User: The target is the flagellar protein FliT from Yersinia enterocolitica.

Target sequence: MERHQHLLSEYQQILTLSEQMLVLATEGNWDALVDLEMTYLKAVESTANITISSCSSLMLQDLLREKLRAILDNEIEIKRLLQLRLDRLSDLVGQSTKQQAVNNTYGQFPDHALLLGETQ

Starting nanobody, numbered sequentially along the chain: AVQLQASGGGFVQPGGSLRLSCAASGFTISRSIMNWFRQAPGKEREFVSEIIIRFGFPYYADSVKGRFTISRDNSKNTVYLQMNSLRAEDTATYYCAKYLSRKGDSDDNNYWGQGTQVTVSS

The two are predicted to dock like this:
């Protein structure tokens, strides 16, 4: 079924992007992470319109579930790594510099921003 | 402090419907995996449904698929379980849970709310 292939492809793209972002976060390459996050957010937004009800196969549902859990785990770890960076900056130079670093790097992202969307 | 308040249980005839609610406080559900489990007397706790809130992705145990619908309302920080076409075997205490850890270290890494009783008279 072409619907199943398209759905798997969309979620696989999101998973791949989240894995790449996790690598960048782990390496401390925050500039590259910010560049990639816009592509990631567009992929997530475009996939939000796909109805899960078209997914009739138990195997397909299990595959999607596992991909989405992995994506979420990656998002959580990326946020943890960012928070560690912000805490280290706060320890070195003070609160206003921490807030300025956050605003300069991530303040232009919308409410769906992965990295700083909500308090923990 | 994290709290999960499950409500909406009650008595219903076979074929009837109930809607359970799980109101969360102390955290925002938007990036959580939220679950419903149930336990009948003398039985082990059984998975019912899960929702990956971030993506609105629901998942169901085979025994309830097609009859139960899990949903969320992020503005109310609440998860719902709509239960239709209820059967006697659905009689149980229903628990809402927040998933804390997925991997490898512990079998039961959920934060559990208090249960709500659902009784389907036969």
């Amino acid at each position: 079924m072409e619907r199943h292939q398209h759905l798997l492809s969309e979620y696989q793209q999101i998973l791949t992007l989240s894995e790449q972002m996790l690598v960048l976060a782990t390496e401390g390459n925050w500039d590259a992470l910010v560049d990639l996050e816009m592509t990631y957010l567009k992929a997530v937004e475009s996939t939000a319109n796909i109805t899960i009800s078209s997914c009739s196969s138990l195997m397909l549902q299990d595959l999607l579930r596992e991909k989405l859990r992995a994506i979420l785990d990656n998002e959580i770890e990326i946020k943890r790594l960012l928070q560690l960076r912000l805490d280290r900056l706060s320890d070195l130079v003070g609160q206003s510099t921490k807030q300025q670093a956050v605003n300069n790097t991530y303040g232009q992202f919308p409410d769906h921003a992965l990295l700083l969307g909500e308090t923990q | 402090a994290v709290q999960l308040q499950a409500s909406g249980g009650g008595f219903v005839q076979p074929g009837g419907s109930l809607r359970l609610s799980c109101a969360a406080s102390g955290f925002t559900i938007s990036r959580s995996i939220m679950n419903w489990f149930r336990q009948a007397p003398g039985k082990e706790r059984e998975f019912v449904s899960e929702i990956i809130i971030r993506f609105g992705f629901p998942y169901y145990a085979d025994s309830v698929k097609g009859r139960f619908t899990i949903s969320r309302d992020n503005s109310k920080n609440t998860v719902y379980l709509q239960m239709n076409s209820l059967r006697a075997e659905d009689t149980a205490t229903y628990y809402c849970a927040k998933y804390l850890s997925r991997k490898g270290d512990s079998d039961d890494n959920n934060y559990w709310g208090q249960g709500t009783q659902v009784t389907v008279s036969s």

Reply: Every structure and outcome here is predicted, and none comes from measurement.

User: True or false: Arg102Tyr in the binder's CDR3 strengthens predicted binding.

Reply: False; predicted binding gets weaker. Arg102 forms a salt bridge with target Asp73, which neutral tyrosine cannot do, and the variant has no reliable pose. The start remains the working design.

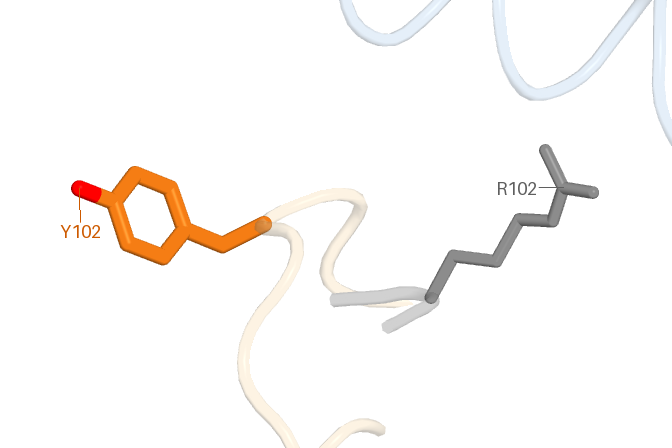
Arg102Tyr, old side chain gray and new orange, with the old binder overlaid on the new pose and no target residue (otherwise blue) near enough to draw. Throughout, dashed lines are the polar contacts of just the one model drawn; only those that persist from model to model count as bonds in the text.

User: Weaker or stronger: the binder with Arg31Gly in CDR1 plus Arg102Tyr?

Reply: Weaker, by prediction, so neither is kept. Glycine removes a side chain that pairs with target Glu75 and lies against Leu114 and the similarly charged Lys79. The pose is again uncertain, and Arg102Tyr could account for the loss by itself.

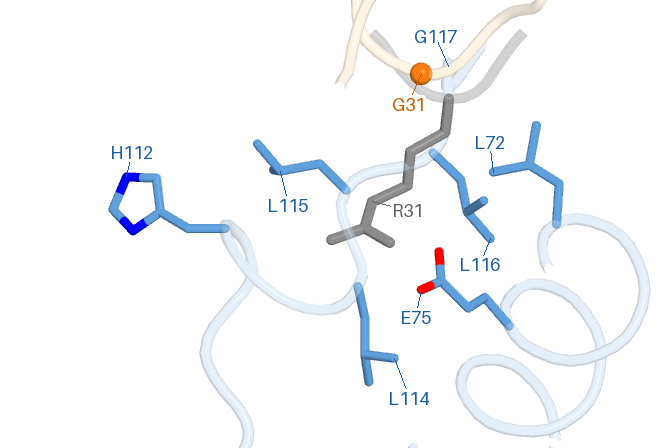
Arg31Gly, with target Glu75 and Leu114.

User: Does Ile52Phe in CDR2 make the binder less effective?

Reply: No, it is predicted to be more effective. The ring keeps isoleucine's contacts with target Leu68 and Arg69 and adds Arg65, probably covering this helix more fully. Binder Tyr99 also gains contact with target Arg69 and a hydrogen bond to Asp73, though binder Arg31 and Phe55 lose some contact. Phe52 enters the working design.

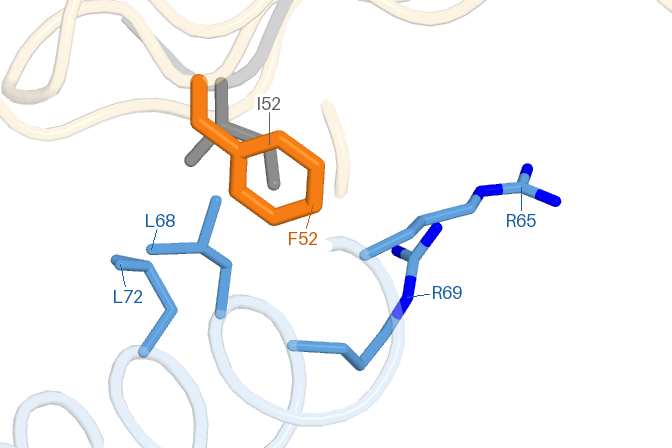
Ile52Phe, with target Arg65, Leu68, Arg69 and Leu72.

User: Is Arg54Leu in CDR2 expected to enhance or reduce affinity?

Reply: It is expected to do neither. Leucine still rests on target Val44 but gives up the salt bridge to Glu75. Binder Arg31 takes over that bridge, which may compensate. Arg54 stays.

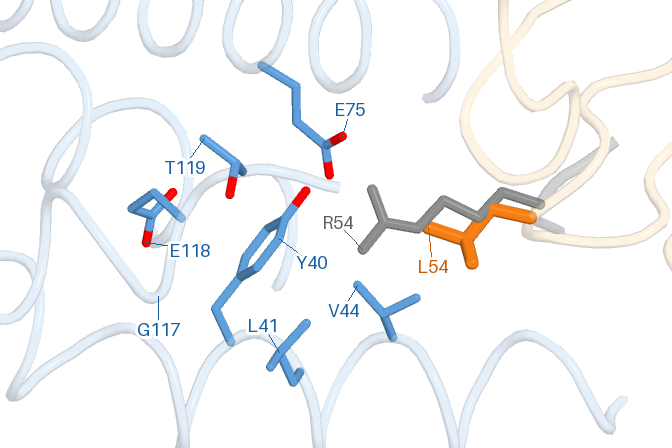
Arg54Leu, with target Val44 and Glu75.

User: True or false: Ile33Ala in CDR1 with Tyr99Ala in CDR3 strengthens binding.

Reply: False; modelled binding weakens. Ile33 rests on target Leu72, while Tyr99 lies against target Arg69 and hydrogen-bonds to Asp73. The alanines only graze Leu72 and Arg69. Either truncation could be responsible, and neither is kept.

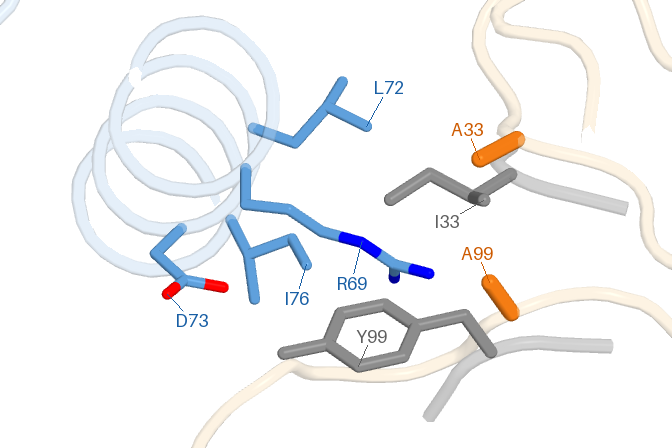
Ile33Ala and Tyr99Ala, with target Arg69, Leu72 and Asp73.

User: Weaker or stronger: the design with Gly56Tyr in CDR2?

Reply: Neither, in the prediction. Glycine just brushes target Ile52, whereas tyrosine lies along target Ala48, Asn49 and Ile50 and hydrogen-bonds to their backbone. The contacts do not explain why this brings no gain. Gly56 stays.

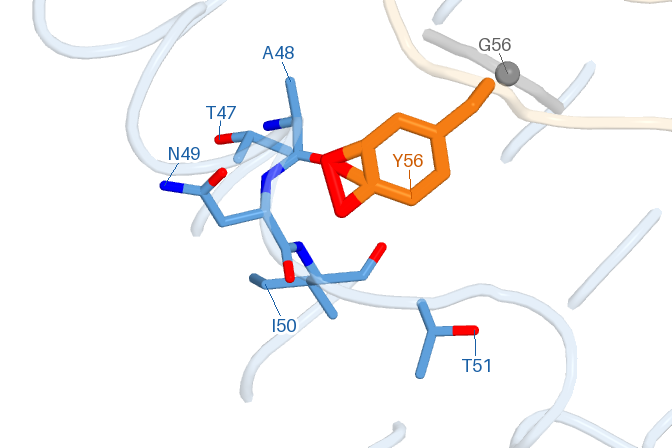
Gly56Tyr, with target Ala48, Asn49 and Ile50.

User: Does Phe57Thr in CDR2 render the binder less effective?

Reply: Yes, it is predicted to be far less effective. Phe57 sits among target Thr51, Cys55, Gln61, Leu64, Arg65 and Leu68. Threonine is probably too small and polar to fill that space, and no dependable pose emerges. Phe57 is retained.

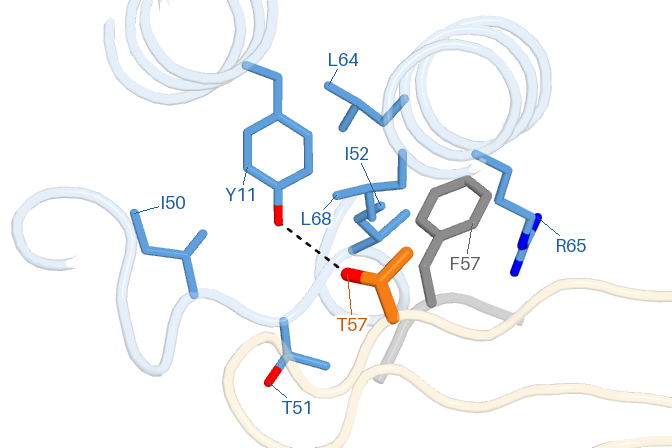
Phe57Thr, with target Leu64, Arg65 and Leu68.

User: Is Arg31Thr with Lys103Arg in CDR3 expected to enhance or reduce affinity?

Reply: The pair is expected to enhance it. Arg31 now only skims target Leu72, whereas Thr31 settles against target Leu114, as does binder Arg54. Neither lysine nor arginine at 103 holds a steady contact. That points toward Thr31, but its effect is not isolated. Both join the working design.

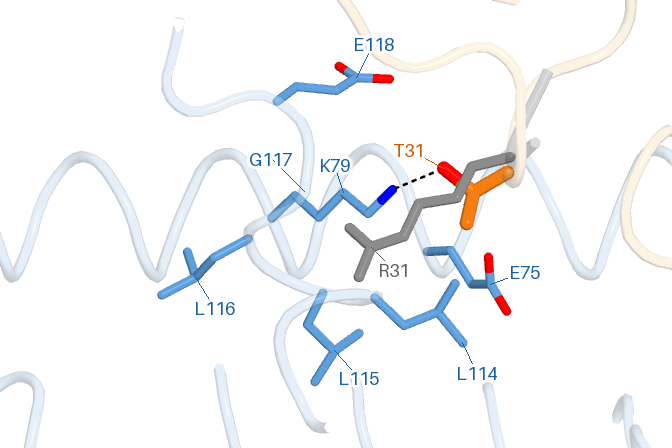
Arg31Thr, with target Glu75, Lys79 and Leu114.

User: True or false: Arg54Tyr strengthens binding.

Reply: False; computed binding is essentially unchanged. Tyrosine trades target Val44, Leu114 and the Glu75 salt bridge for Ala48, Leu115 and Leu116. Binder Thr31 gains contacts while Phe57 and Tyr99 lose some, so the changes may cancel. Arg54 stays.

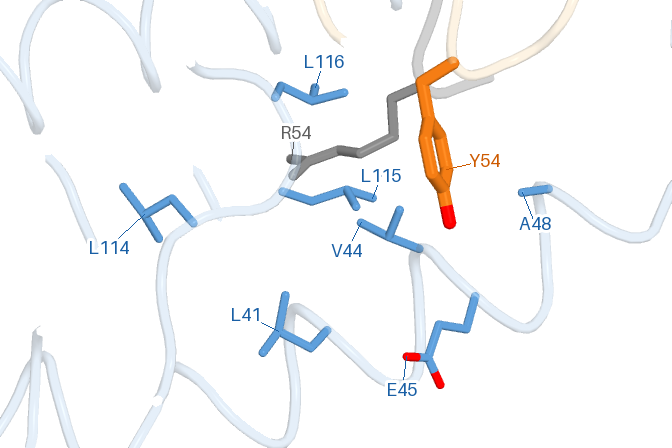
Arg54Tyr, with target Val44, Ala48, Leu115 and Leu116.

User: Weaker or stronger: the binder with Phe55Trp in CDR2?

Reply: Stronger, as modelled. Phenylalanine contacts target Tyr11, Ile14, Val44 and Leu68. Tryptophan keeps Tyr11 and Leu68, reaches Leu72 and Thr47, and hydrogen-bonds to Thr47. A large ring with an NH donor seems to suit this nonpolar patch with a polar edge. Trp55 is carried forward.

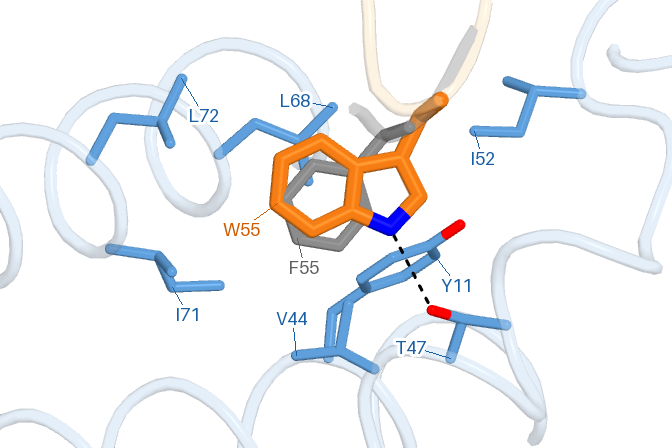
Phe55Trp, with target Tyr11, Thr47, Leu68 and Leu72.

User: Does Ile33Ala with Arg102Tyr make the binder less effective?

Reply: No, it is predicted to be slightly more effective. Ala33 hardly reaches target Leu72, and Tyr102 replaces the salt bridge to target Asp73 with a glancing contact. However, binder Tyr99 now meets Leu72, binder Trp55 shifts from Leu72 to target Val44, and binder Tyr59 gains target Gln61. This repacking may outweigh the losses, though neither substitution can be credited alone. Both enter the working design.

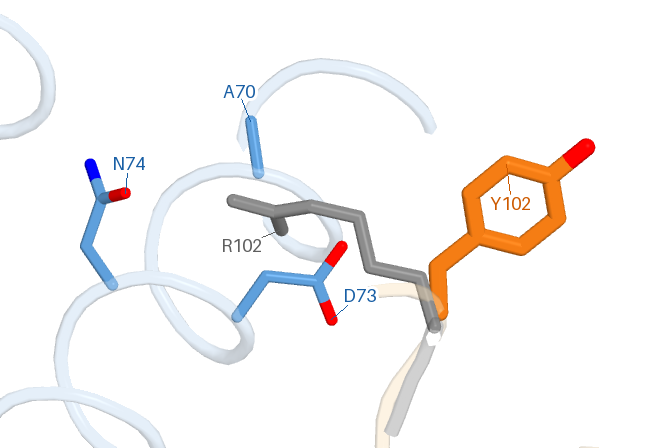
Arg102Tyr, with target Ala70, Asp73 and Asn74.

User: Is Trp55Phe expected to enhance or reduce affinity in this setting?

Reply: It is expected to reduce it. Phenylalanine keeps target Tyr11, Val44 and Leu68 and adds Ile14, but loses Ala48 and Thr47. The missing hydrogen bond to Thr47 plausibly contributes. Trp55 stays.

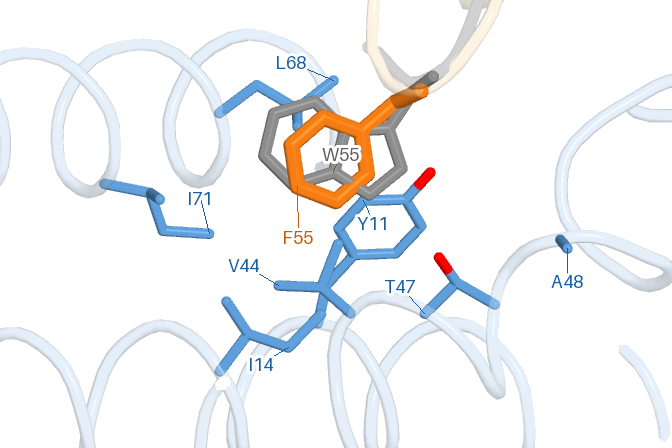
Trp55Phe, with target Tyr11, Val44, Thr47 and Ala48.

User: True or false: Ser32Asp in CDR1 strengthens binding.

Reply: False; predicted binding is about the same. Both side chains merely brush target Leu72, so the new charge appears to have no partner. Contacts elsewhere come and go, and Ser32 remains.

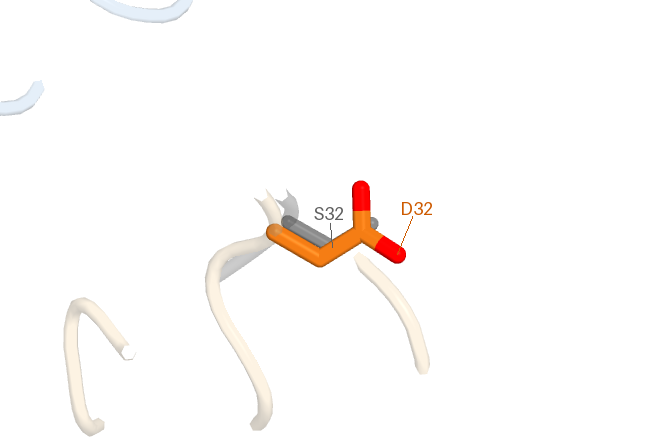
Ser32Asp, with no target residue near enough to draw.

User: Weaker or stronger: the design with Phe52Tyr and Trp55Val?

Reply: Weaker, by prediction. Tyr52 holds target Arg65, Leu68 and Arg69 but loses Leu72. Val55 keeps target Ala48 and Leu68 while giving up Tyr11, Val44 and Thr47. Shrinking position 55 looks costlier, but the effects are not separated. Neither is kept.

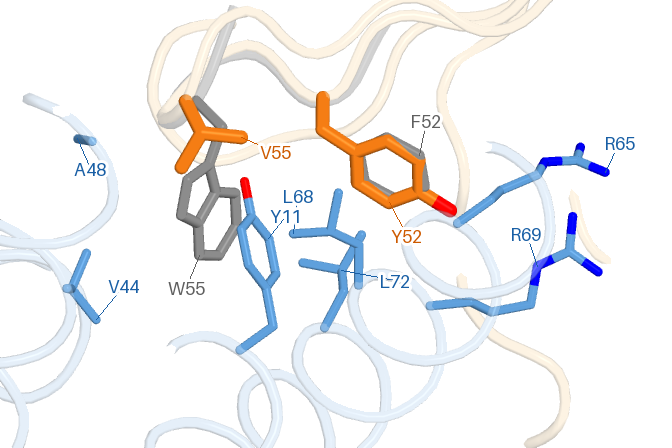
Phe52Tyr and Trp55Val, with target Tyr11, Val44, Leu68 and Leu72.

User: Does Phe57Lys render the binder less effective?

Reply: Yes, far less effective in the prediction. Lysine retains target Ile52 and Leu68 but loses Gln61, Leu64 and Arg65, and binder Tyr59 loses its hydrogen bond to target Asp62. A positive charge probably fits poorly among leucines and beside Arg65. Phe57 stays.

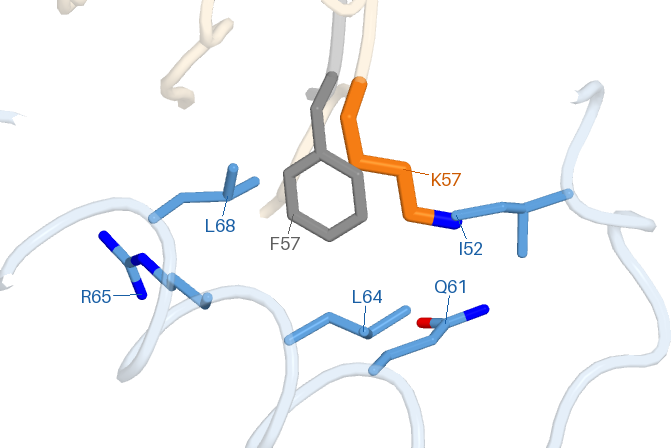
Phe57Lys, with target Ile52, Leu64, Arg65 and Leu68.

User: Is Ser32Asp with Trp55Phe expected to enhance or reduce affinity?

Reply: It is expected to do neither. Phe55 again lacks the hydrogen bond to target Thr47, and Asp32 only grazes target Leu72. New contacts from binder Thr28, Ser30 and Thr31 to target Glu118 may offset the loss, though that is uncertain. The working design is unchanged.

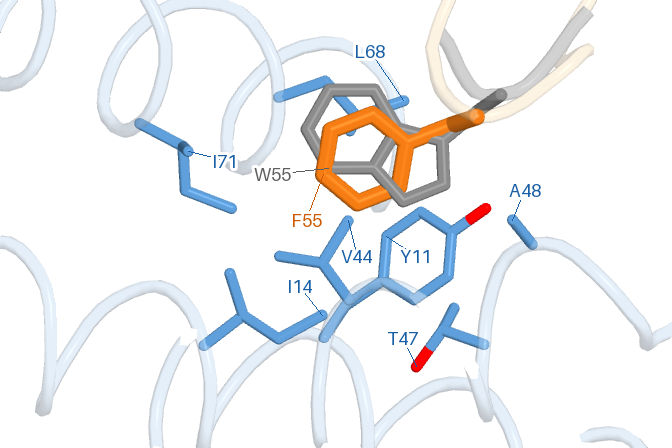
Trp55Phe, with target Ile14, Val44, Thr47 and Leu68.

User: True or false: Tyr59Gly in CDR2 with Arg103Tyr strengthens binding.

Reply: False; predicted binding gets far weaker. Tyr59 lies against target Gln61, Asp62 and Arg65 and hydrogen-bonds to Asp62, while Arg103 now contacts target Glu77. Losing the Tyr59 ring is a plausible cause, but the substitutions come together and the variant cannot be placed reliably. Neither is kept.

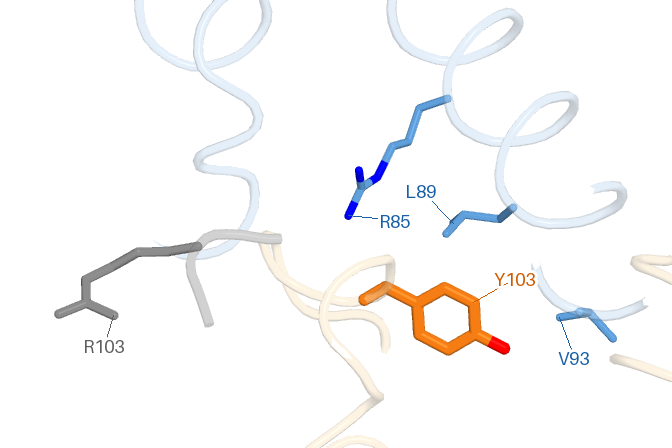
Arg103Tyr, with the old binder overlaid on the new pose and target Arg85, Leu89 and Val93.

User: Which design is best overall?

Reply: The one carrying Arg31Thr, Ile33Ala, Ile52Phe, Phe55Trp, Arg102Tyr and Lys103Arg. It is predicted to bind far better than the start, with moderate confidence in its interface.

Its sequence: AVQLQASGGGFVQPGGSLRLSCAASGFTISTSAMNWFRQAPGKEREFVSEIFIRWGFPYYADSVKGRFTISRDNSKNTVYLQMNSLRAEDTATYYCAKYLSYRGDSDDNNYWGQGTQVTVSS

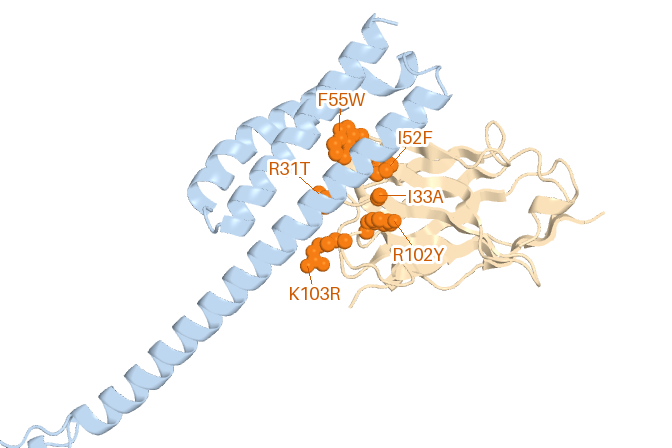
The final complex, target pale blue and binder pale orange, with side chains that differ from the start as orange spheres.

User: What does this target want from a binder?

Reply: The predictions favor an aromatic CDR2 against the target's helices. Binder Phe52 covers target Arg65, Leu68, Arg69 and Leu72, and binder Trp55 spans target Tyr11, Val44 and Leu68 while hydrogen-bonding to Thr47. Binder Phe57 fills the space by target Ile52, Leu64 and Leu68, and binder Tyr59 hydrogen-bonds to target Asp62.

Around that core, the favored design pairs binder Tyr99 with target Asp73, and binder Glu50, which is never varied, with target Arg65 and Arg69. Binder positions 32, 54 and 56 tolerate the substitutions tried without gaining from them. Position 102 depends on context: tyrosine is unfavorable alone in the start but acceptable later alongside Ala33.

Above all, the predictions disfavor a small polar or positively charged residue at binder position 57. They also argue against shrinking Trp55, Tyr59 or Tyr99, although the evidence for the two tyrosines comes only from paired substitutions.